Editing a Minibinder Against Ribosomal Protein uL10

The starting design was a 72-residue minibinder of four helices, with no dependable modelled position on its target, the large ribosomal subunit protein uL10 of Delftia acidovorans.

Starting design: MAEQIARLLRALYGVSPEELIEATRRLMRAAGNDSEEEARRIERIIRRLFREGEDLDARRLRRIMRELGILQ

Target: MSLNRSEKEAVINEVTSLAAKAQTLVIAEYRGITVADMTKLRSDARSKGVSLSVLKNTLARRAVAGSQFDVVADQMTGPLIYGFSEDAVAAAKVVADFAKTNDKLVIRGGAFAGKALDVNGVKQLANIPSKEVLLAQLCGLLMSPISRTAVVLGALAAKKSEGSAEEPAAEAVAA

Co-folded model of the target and the binder:
């Protein structure tokens, strides 16, 4: 049973809303994926705040028209699943991790910050640590005695470039 | 390294210096460190890290990710 006009408009409106909020879109081929594997992928996506949709490409093109994701409209061919996320890396992470263990999900590309990404770009984006991981790493560096020394030296170098009239306390410290 | 991570947090996740200062204070308390003097020193360092950003573009972002070992 195909979608009627009202149902198509509802899908377009929903995806347009997702696209307006999302920072990242990832596009993947899903030909031959089992129901069990699709259920697992959708569960992983939900836990990470990724909106996965299997869409007719003509509806997807209409939904992203005029948005930052319009740059990938030319990639919208074949049987595709679309992943949107407000988190910069979550959509890429979910799709790329699943594709590592399931050859039925094949990354086609994506978009981030208004720029089209190829397959390698999506994989690279997927490798960026989460916000929480990066925050923990940075806080750890700031609290570590060794890391505090490196951060202080960097701050001191930046203070010199500010053109401080102060006698180079940096030079005295560095001596 | 700290500068690179701060740039990623700001550019990718919109993290403000205030958010990072709060996160660091929470970690200091969890580690049993109550030093207000150290907290203020770290606060100054954080605010400098967020002032000293160059604009990130895709090329610079990839370079930063390689330097941090995130990309191969």
């Amino acid at each position: 049973m195909s979608l009627n006009r009202s149902e198509k408009e509802a899908v377009i409106n929903e995806v347009t809303s997702l696209a307006a909020k999302a920072q990242t879109l990832v596009i993947a081929e899903y030909r031959g994926i089992t129901v069990a594997d699709m259920t697992k992928l959708r569960s992983d996506a939900r836990s990470k705040g990724v909106s996965l949709s299997v869409l007719k490409n003509t509806l997807a093109r209409r939904a992203v028209a005029g948005s930052q994701f319009d740059v990938v409209a030319d990639q919208m061919t074949g049987p595709l699943i679309y992943g949107f996320s407000e988190d910069a890396v979550a959509a890429a992470k979910v799709v790329a991790d699943f594709a590592k263990t399931n050859d039925k999900l094949v990354i086609r590309g994506g978009a981030f910050a208004g720029k089209a990404l190829d397959v390698n770009g999506v994989k690279q984006l997927a490798n960026i640590p989460s916000k929480e991981v990066l925050l923990a790493q940075l806080c750890g560096l700031l609290m570590s005695p060794i890391s505090r020394t490196a951060v202080v030296l960097g701050a001191l170098a930046a203070k010199k470039s500010e053109g401080s009239a102060e006698e180079p306390a940096a030079e005295a410290v560095a001596a | 390294m700290a500068e690179q991570i701060a740039r990623l947090l700001r550019a990718l996740y919109g993290v403000s210096p205030e958010e990072l200062i709060e996160a660091t204070r929470r970690l200091m308390r969890a580690a049993g460190n109550d030093s207000e003097e150290e907290a203020r020193r770290i606060e100054r360092i954080i605010r400098r890290l967020f002032r000293e950003g160059e604009d990130l573009d895709a090329r610079r972002l990839r370079r930063i990710m390689r330097e941090l070992g995130i990309l191969q």

All structures and binding outcomes here were computed, and experiments might show otherwise.

The first trial paired G14Q, in a binder loop, with L27I, in helix 2. Neither original residue had contacts that could be assigned. What the pair produced was essentially unaltered predicted binding. The binder still had no settled position, and the starting design remained the current lead.

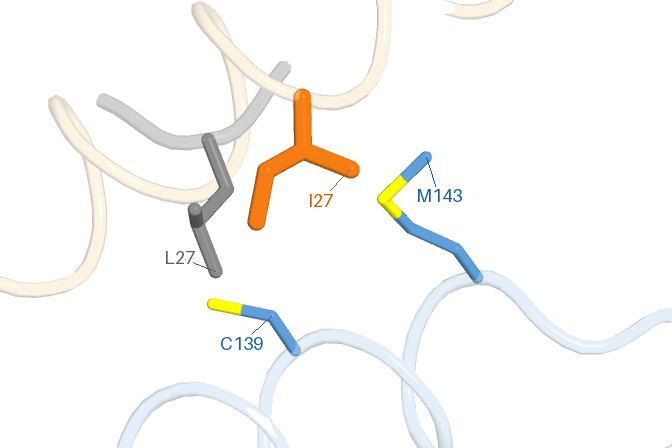
L27I is shown near target Cys139 and Met143, with the old side chain gray, the new one orange and target residues blue. In every panel, a dashed line is a polar contact in that particular model; the text counts only contacts that most of the models share.

Trial 2 combined G14Q with A58D in helix 4, again with no earlier contacts to go on. The predicted consequence for complex formation was a gain, and both edits were carried forward. The binder now took a definite position, with its Asp58 grazing target Lys115 and its Gln14 making no lasting contact. Attraction between carboxylate and lysine may have helped orient it, although neither edit was tested alone.

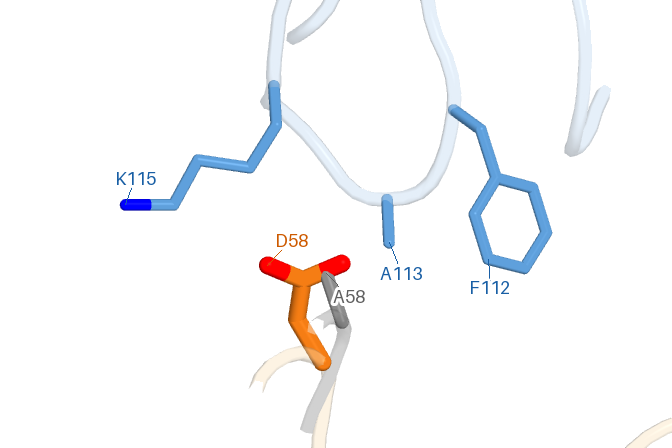
A58D is shown near target Phe112, Ala113 and Lys115, with the old binder laid onto the new pose.

Trial 3 introduced R62E in helix 4, where the arginine had no consistent target partner. The edit was a predicted wash and was not kept. The binder shifted, its Glu62 resting against target Lys115 while its Met65 left target Ile128, so one contact may have offset the other.

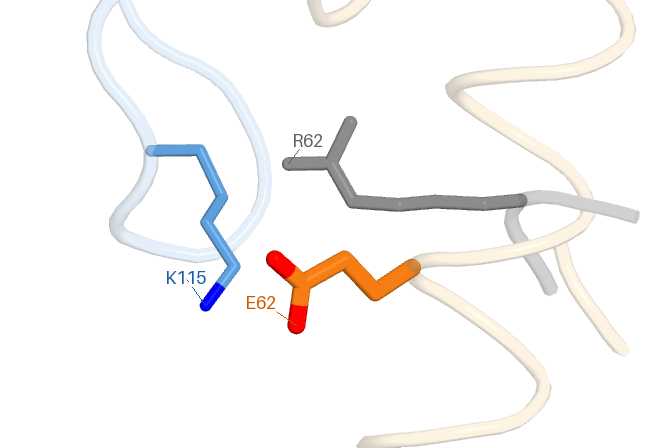
R62E is shown beside target Lys115, with the old binder overlaid on the new pose.

Trial 4 joined L27I to the loop edit L56V. Binder Leu27 had lain against target Cys139 and Met143, while binder Leu56 had no regular contact. Grafting the pair onto the current lead loosened its predicted grip. No reliable pose remained to explain the loss or assign it to either edit.

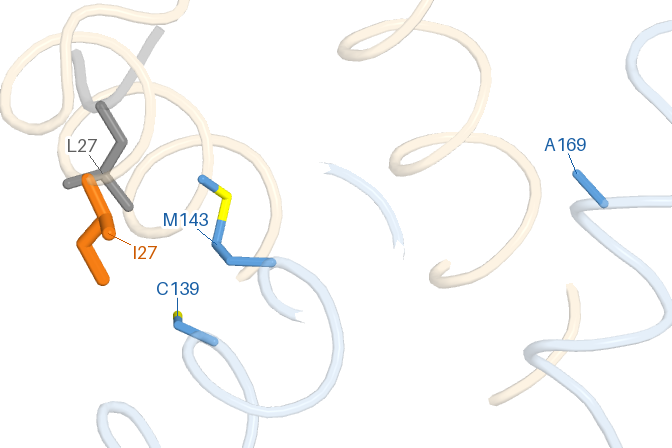
L27I is shown with target Cys139, Met143 and Ala169.

Trial 5 made R41K in helix 3 and M65W in helix 4. Binder Arg41 had sat near the like charge of target Arg148, and binder Met65 against target Ile128. The result was weaker predicted binding, and the binder's placement became uncertain. Lysine preserved the charge, so the bulky indole was a plausible cause, but the edits were not separated.

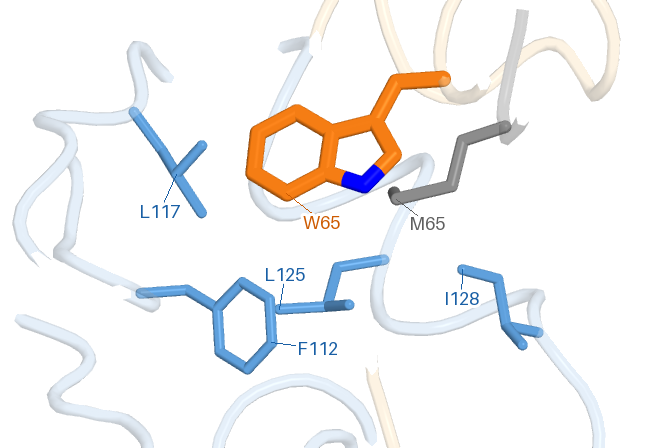
M65W is shown with target Phe112, Leu117, Leu125 and Ile128.

Trial 6 coupled L9Y in helix 1 with A23E in helix 2. Binder Leu9 had nestled among target Leu134, Leu135 and Leu138, and binder Ala23 had just reached target Cys139. The computed consequence was a loss, with no clear binding position left. Either a hydroxyl or a carboxylate could have been costly to bury against this nonpolar surface.

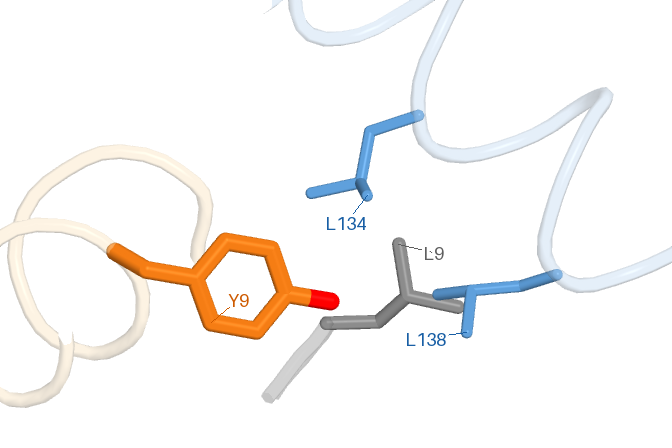
L9Y is shown near target Leu134 and Leu138, with the old binder overlaid on the new pose.

Trial 7 placed A11F in helix 1, where the alanine had no persistent target contact. This was a predicted improvement and became the current lead. Binder Phe11 found no regular partner either, but the pose shifted and binder Leu8 met target Leu134. The benefit was presumably indirect, perhaps through a change in how helix 1 sat.

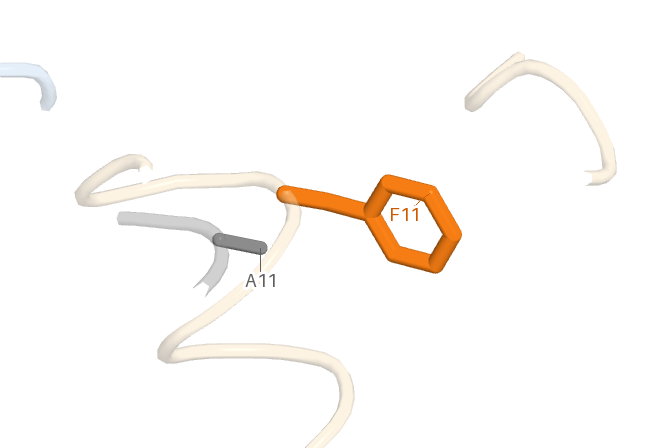
A11F is shown with no target residue close enough to draw.

Trial 8 made L20A and T24V in helix 2, whose Leu20 had touched target Leu138 and whose Thr24 had touched target Met143. Adding them to the current lead greatly loosened its modelled grip, and no trustworthy pose survived. Shortening the leucine may have removed hydrophobic packing, though the loss of the threonine hydroxyl could also have mattered.

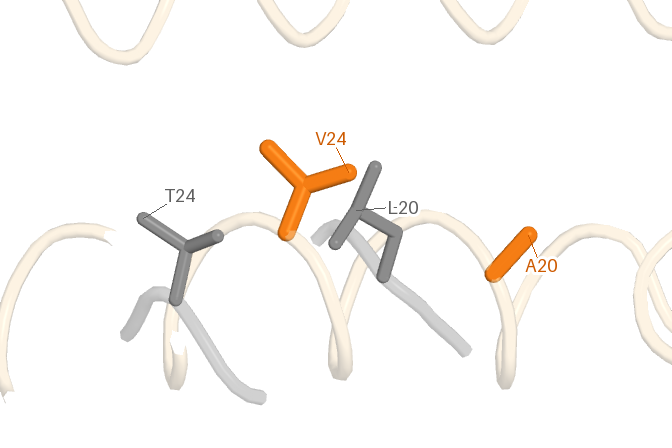
L20A and T24V are shown with the old binder overlaid on the new pose and no target residue near enough to draw.

Trial 9 tested V15W at a loop valine that had leaned on target Lys131. What it produced was far weaker predicted binding. The binder lost its defined placement, suggesting that a site suited to a compact side chain could not accommodate an indole.

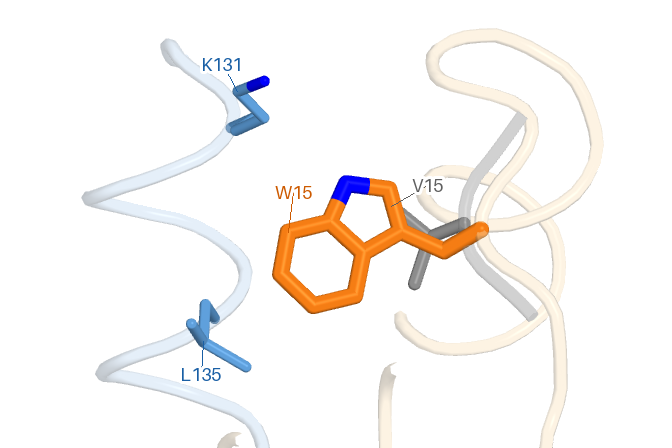
V15W is shown with target Lys131 and Leu135.

Trial 10 combined I5V in helix 1 with I42V in helix 3. Binder Ile5 had contacted target Leu134 and Leu138, and binder Ile42 target Leu142 and Met143. The predicted consequence was probably a loss. Binder Val5 kept both partners, but binder Val42 and Met28 lost target Met143. New contacts elsewhere, including binder Ala2 with target Leu141, apparently did not make up for the smaller side chains.

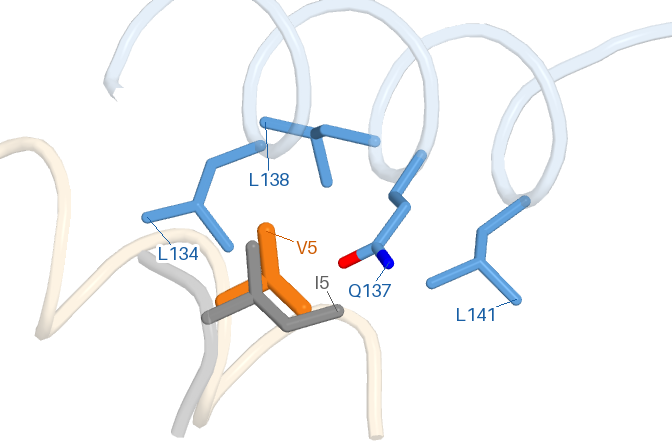
I5V is shown with target Leu134, Gln137, Leu138 and Leu141.

Trial 11 took I5V alone, at the isoleucine resting on target Leu134 and Leu138. The computed verdict was a probable impairment. The valine retained both partners, and the binder's amino terminus even gained some, so the contacts did not explain the result. One fewer carbon may simply have made the fit less snug.

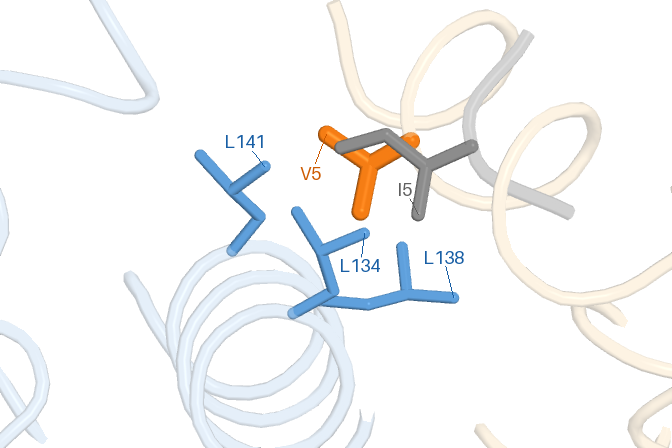
I5V is shown near target Leu134, Leu138 and Leu141, with the old binder overlaid on the new pose.

Trial 12 brought L27I and R62E together. Binder Leu27 had lain on target Cys139 and Met143, and binder Arg62 had no stable partner. Grafting the pair onto the current lead improved its predicted grip, and both were kept. Binder Ile27 met target Ala136 and Cys139, while binder Glu62 lay along target Lys115 and formed a salt bridge with it. That bridge, absent in trial 3, offered a plausible reason. Neither edit had figured in an earlier gain, however, so the benefit may have depended on their pairing or on A11F.

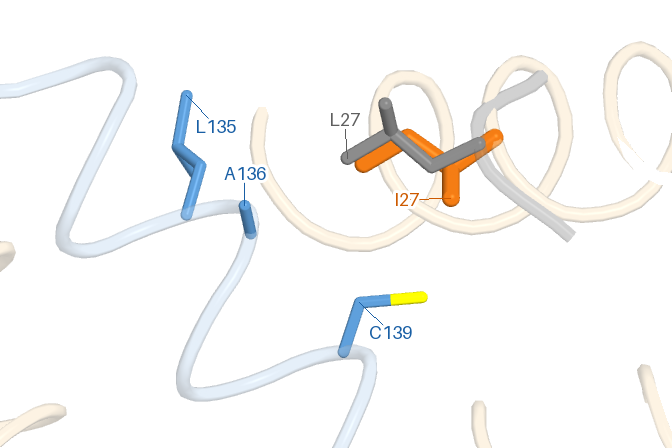
L27I is shown near target Leu135, Ala136 and Cys139, with the old binder overlaid on the new pose.

Trial 13 paired E38N in helix 3 with the reversal E62R. Binder Glu38 had brushed target Met143, and binder Glu62 had bridged to target Lys115. The edits produced weaker predicted binding. In a shifted pose, binder Asn38 met target Ile146, while binder Arg62 only skimmed target Ala116 and Leu117. Losing the salt bridge was a likely cause, though E38N may have contributed.

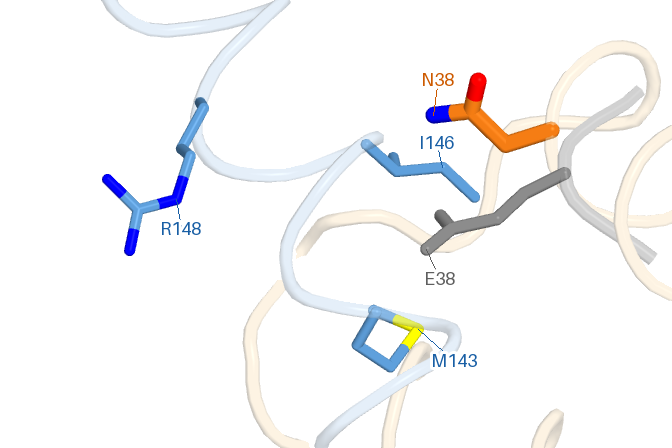
E38N is shown with target Met143, Ile146 and Arg148.

Trial 14 introduced M65R at the helix 4 methionine, which by then rested on target Phe112 and Lys115. The predicted consequence for complex formation was a large loss. The arginine held no target contact, the binder moved, and its Tyr13 left target Ala88 and Val89. A positive charge was probably ill suited to a nonpolar site beside a lysine.

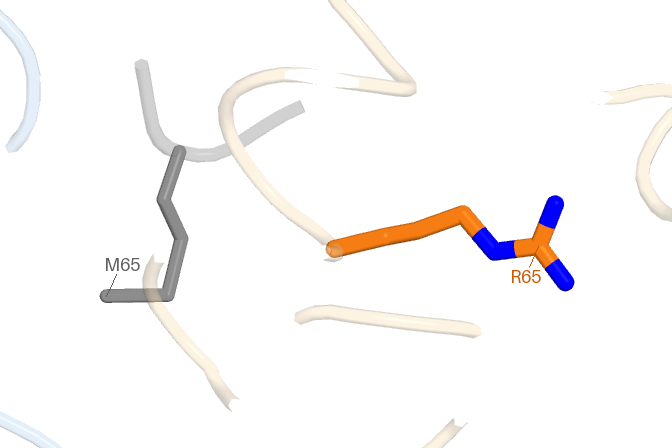
M65R is shown with the old binder overlaid on the new pose and no target residue within drawing range.

Trial 15 made R41Q and R48Y in helix 3. Binder Arg41 had hydrogen-bonded to the backbone of target Leu142, while binder Arg48 had no lasting partner. The pair was a predicted wash and was set aside. Binder Gln41 hydrogen-bonded to target Arg148 and the backbone of target Ala174, and binder Tyr48 met target Ala155 and Val173. Contacts lost elsewhere, with target Leu135, Cys139 and Met143, may have cancelled these additions.

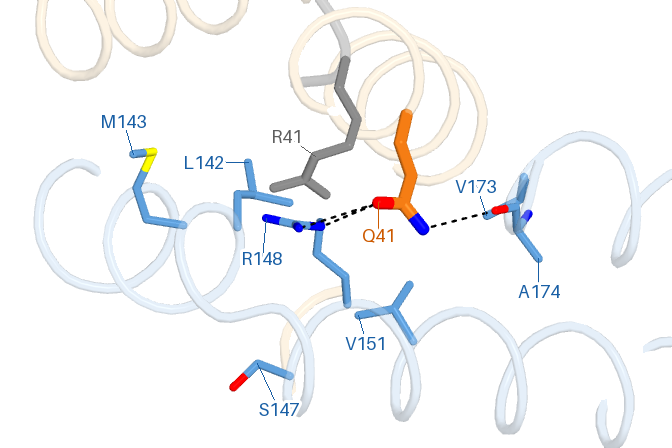
R41Q is shown with target residues including Leu142, Arg148 and Ala174.

Trial 16 placed M1I and L71W in the binder's terminal loops, where Met1 had touched target Leu141 and Leu71 target Lys115. Adding them to the current lead greatly loosened its predicted grip. Binder Ile1 scarcely reached target Leu141, while binder Trp71 spread over target Phe112, Ala113 and Lys115. Meanwhile binder Ile5 lost target Leu138 and binder Ile45 lost target Leu142, suggesting that central packing had been traded for contact at the edge.

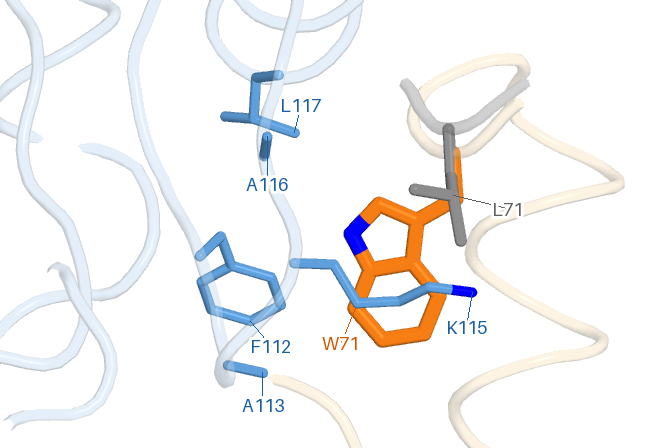
L71W is shown with target residues including Phe112, Ala113 and Lys115.

The best design overall came from trial 12 and carried A11F, G14Q, L27I, A58D and R62E. It was predicted to bind far better than the start, with moderate confidence in the modelled interface.

Final design: MAEQIARLLRFLYQVSPEELIEATRRIMRAAGNDSEEEARRIERIIRRLFREGEDLDDRRLERIMRELGILQ

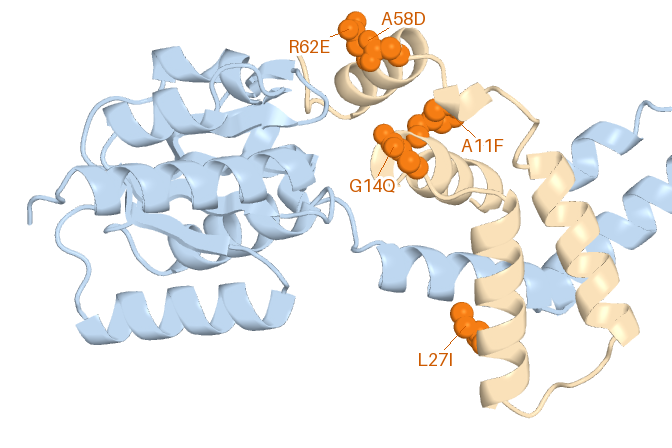
The whole final complex is shown with the target pale blue, the binder pale orange and side chains that differ from the start as orange spheres.

The predictions favored a binder that covered the target's nonpolar helical face, from Leu134 to Met143, with mostly aliphatic side chains. Binder Ile5, Leu9, Leu20, Ile27, Ile42 and Ile45 supplied much of that surface, while binder Tyr13, a compact Val15 and an acidic Glu19 gathered around target Lys131. At a second patch, they favored acids at binder positions 58 and 62, both of which ended in salt bridges with target Lys115, and a flexible, nonpolar Met65 against target Phe112. Phenylalanine was preferred at binder position 11, apparently for an indirect effect.

The predictions argued most clearly against tryptophan at binder position 15 and arginine at 65, and more tentatively against shortening binder Ile5. Paired edits also cautioned against thinning the hydrophobic face, adding polar groups to it, or gaining peripheral contacts at the expense of its packing.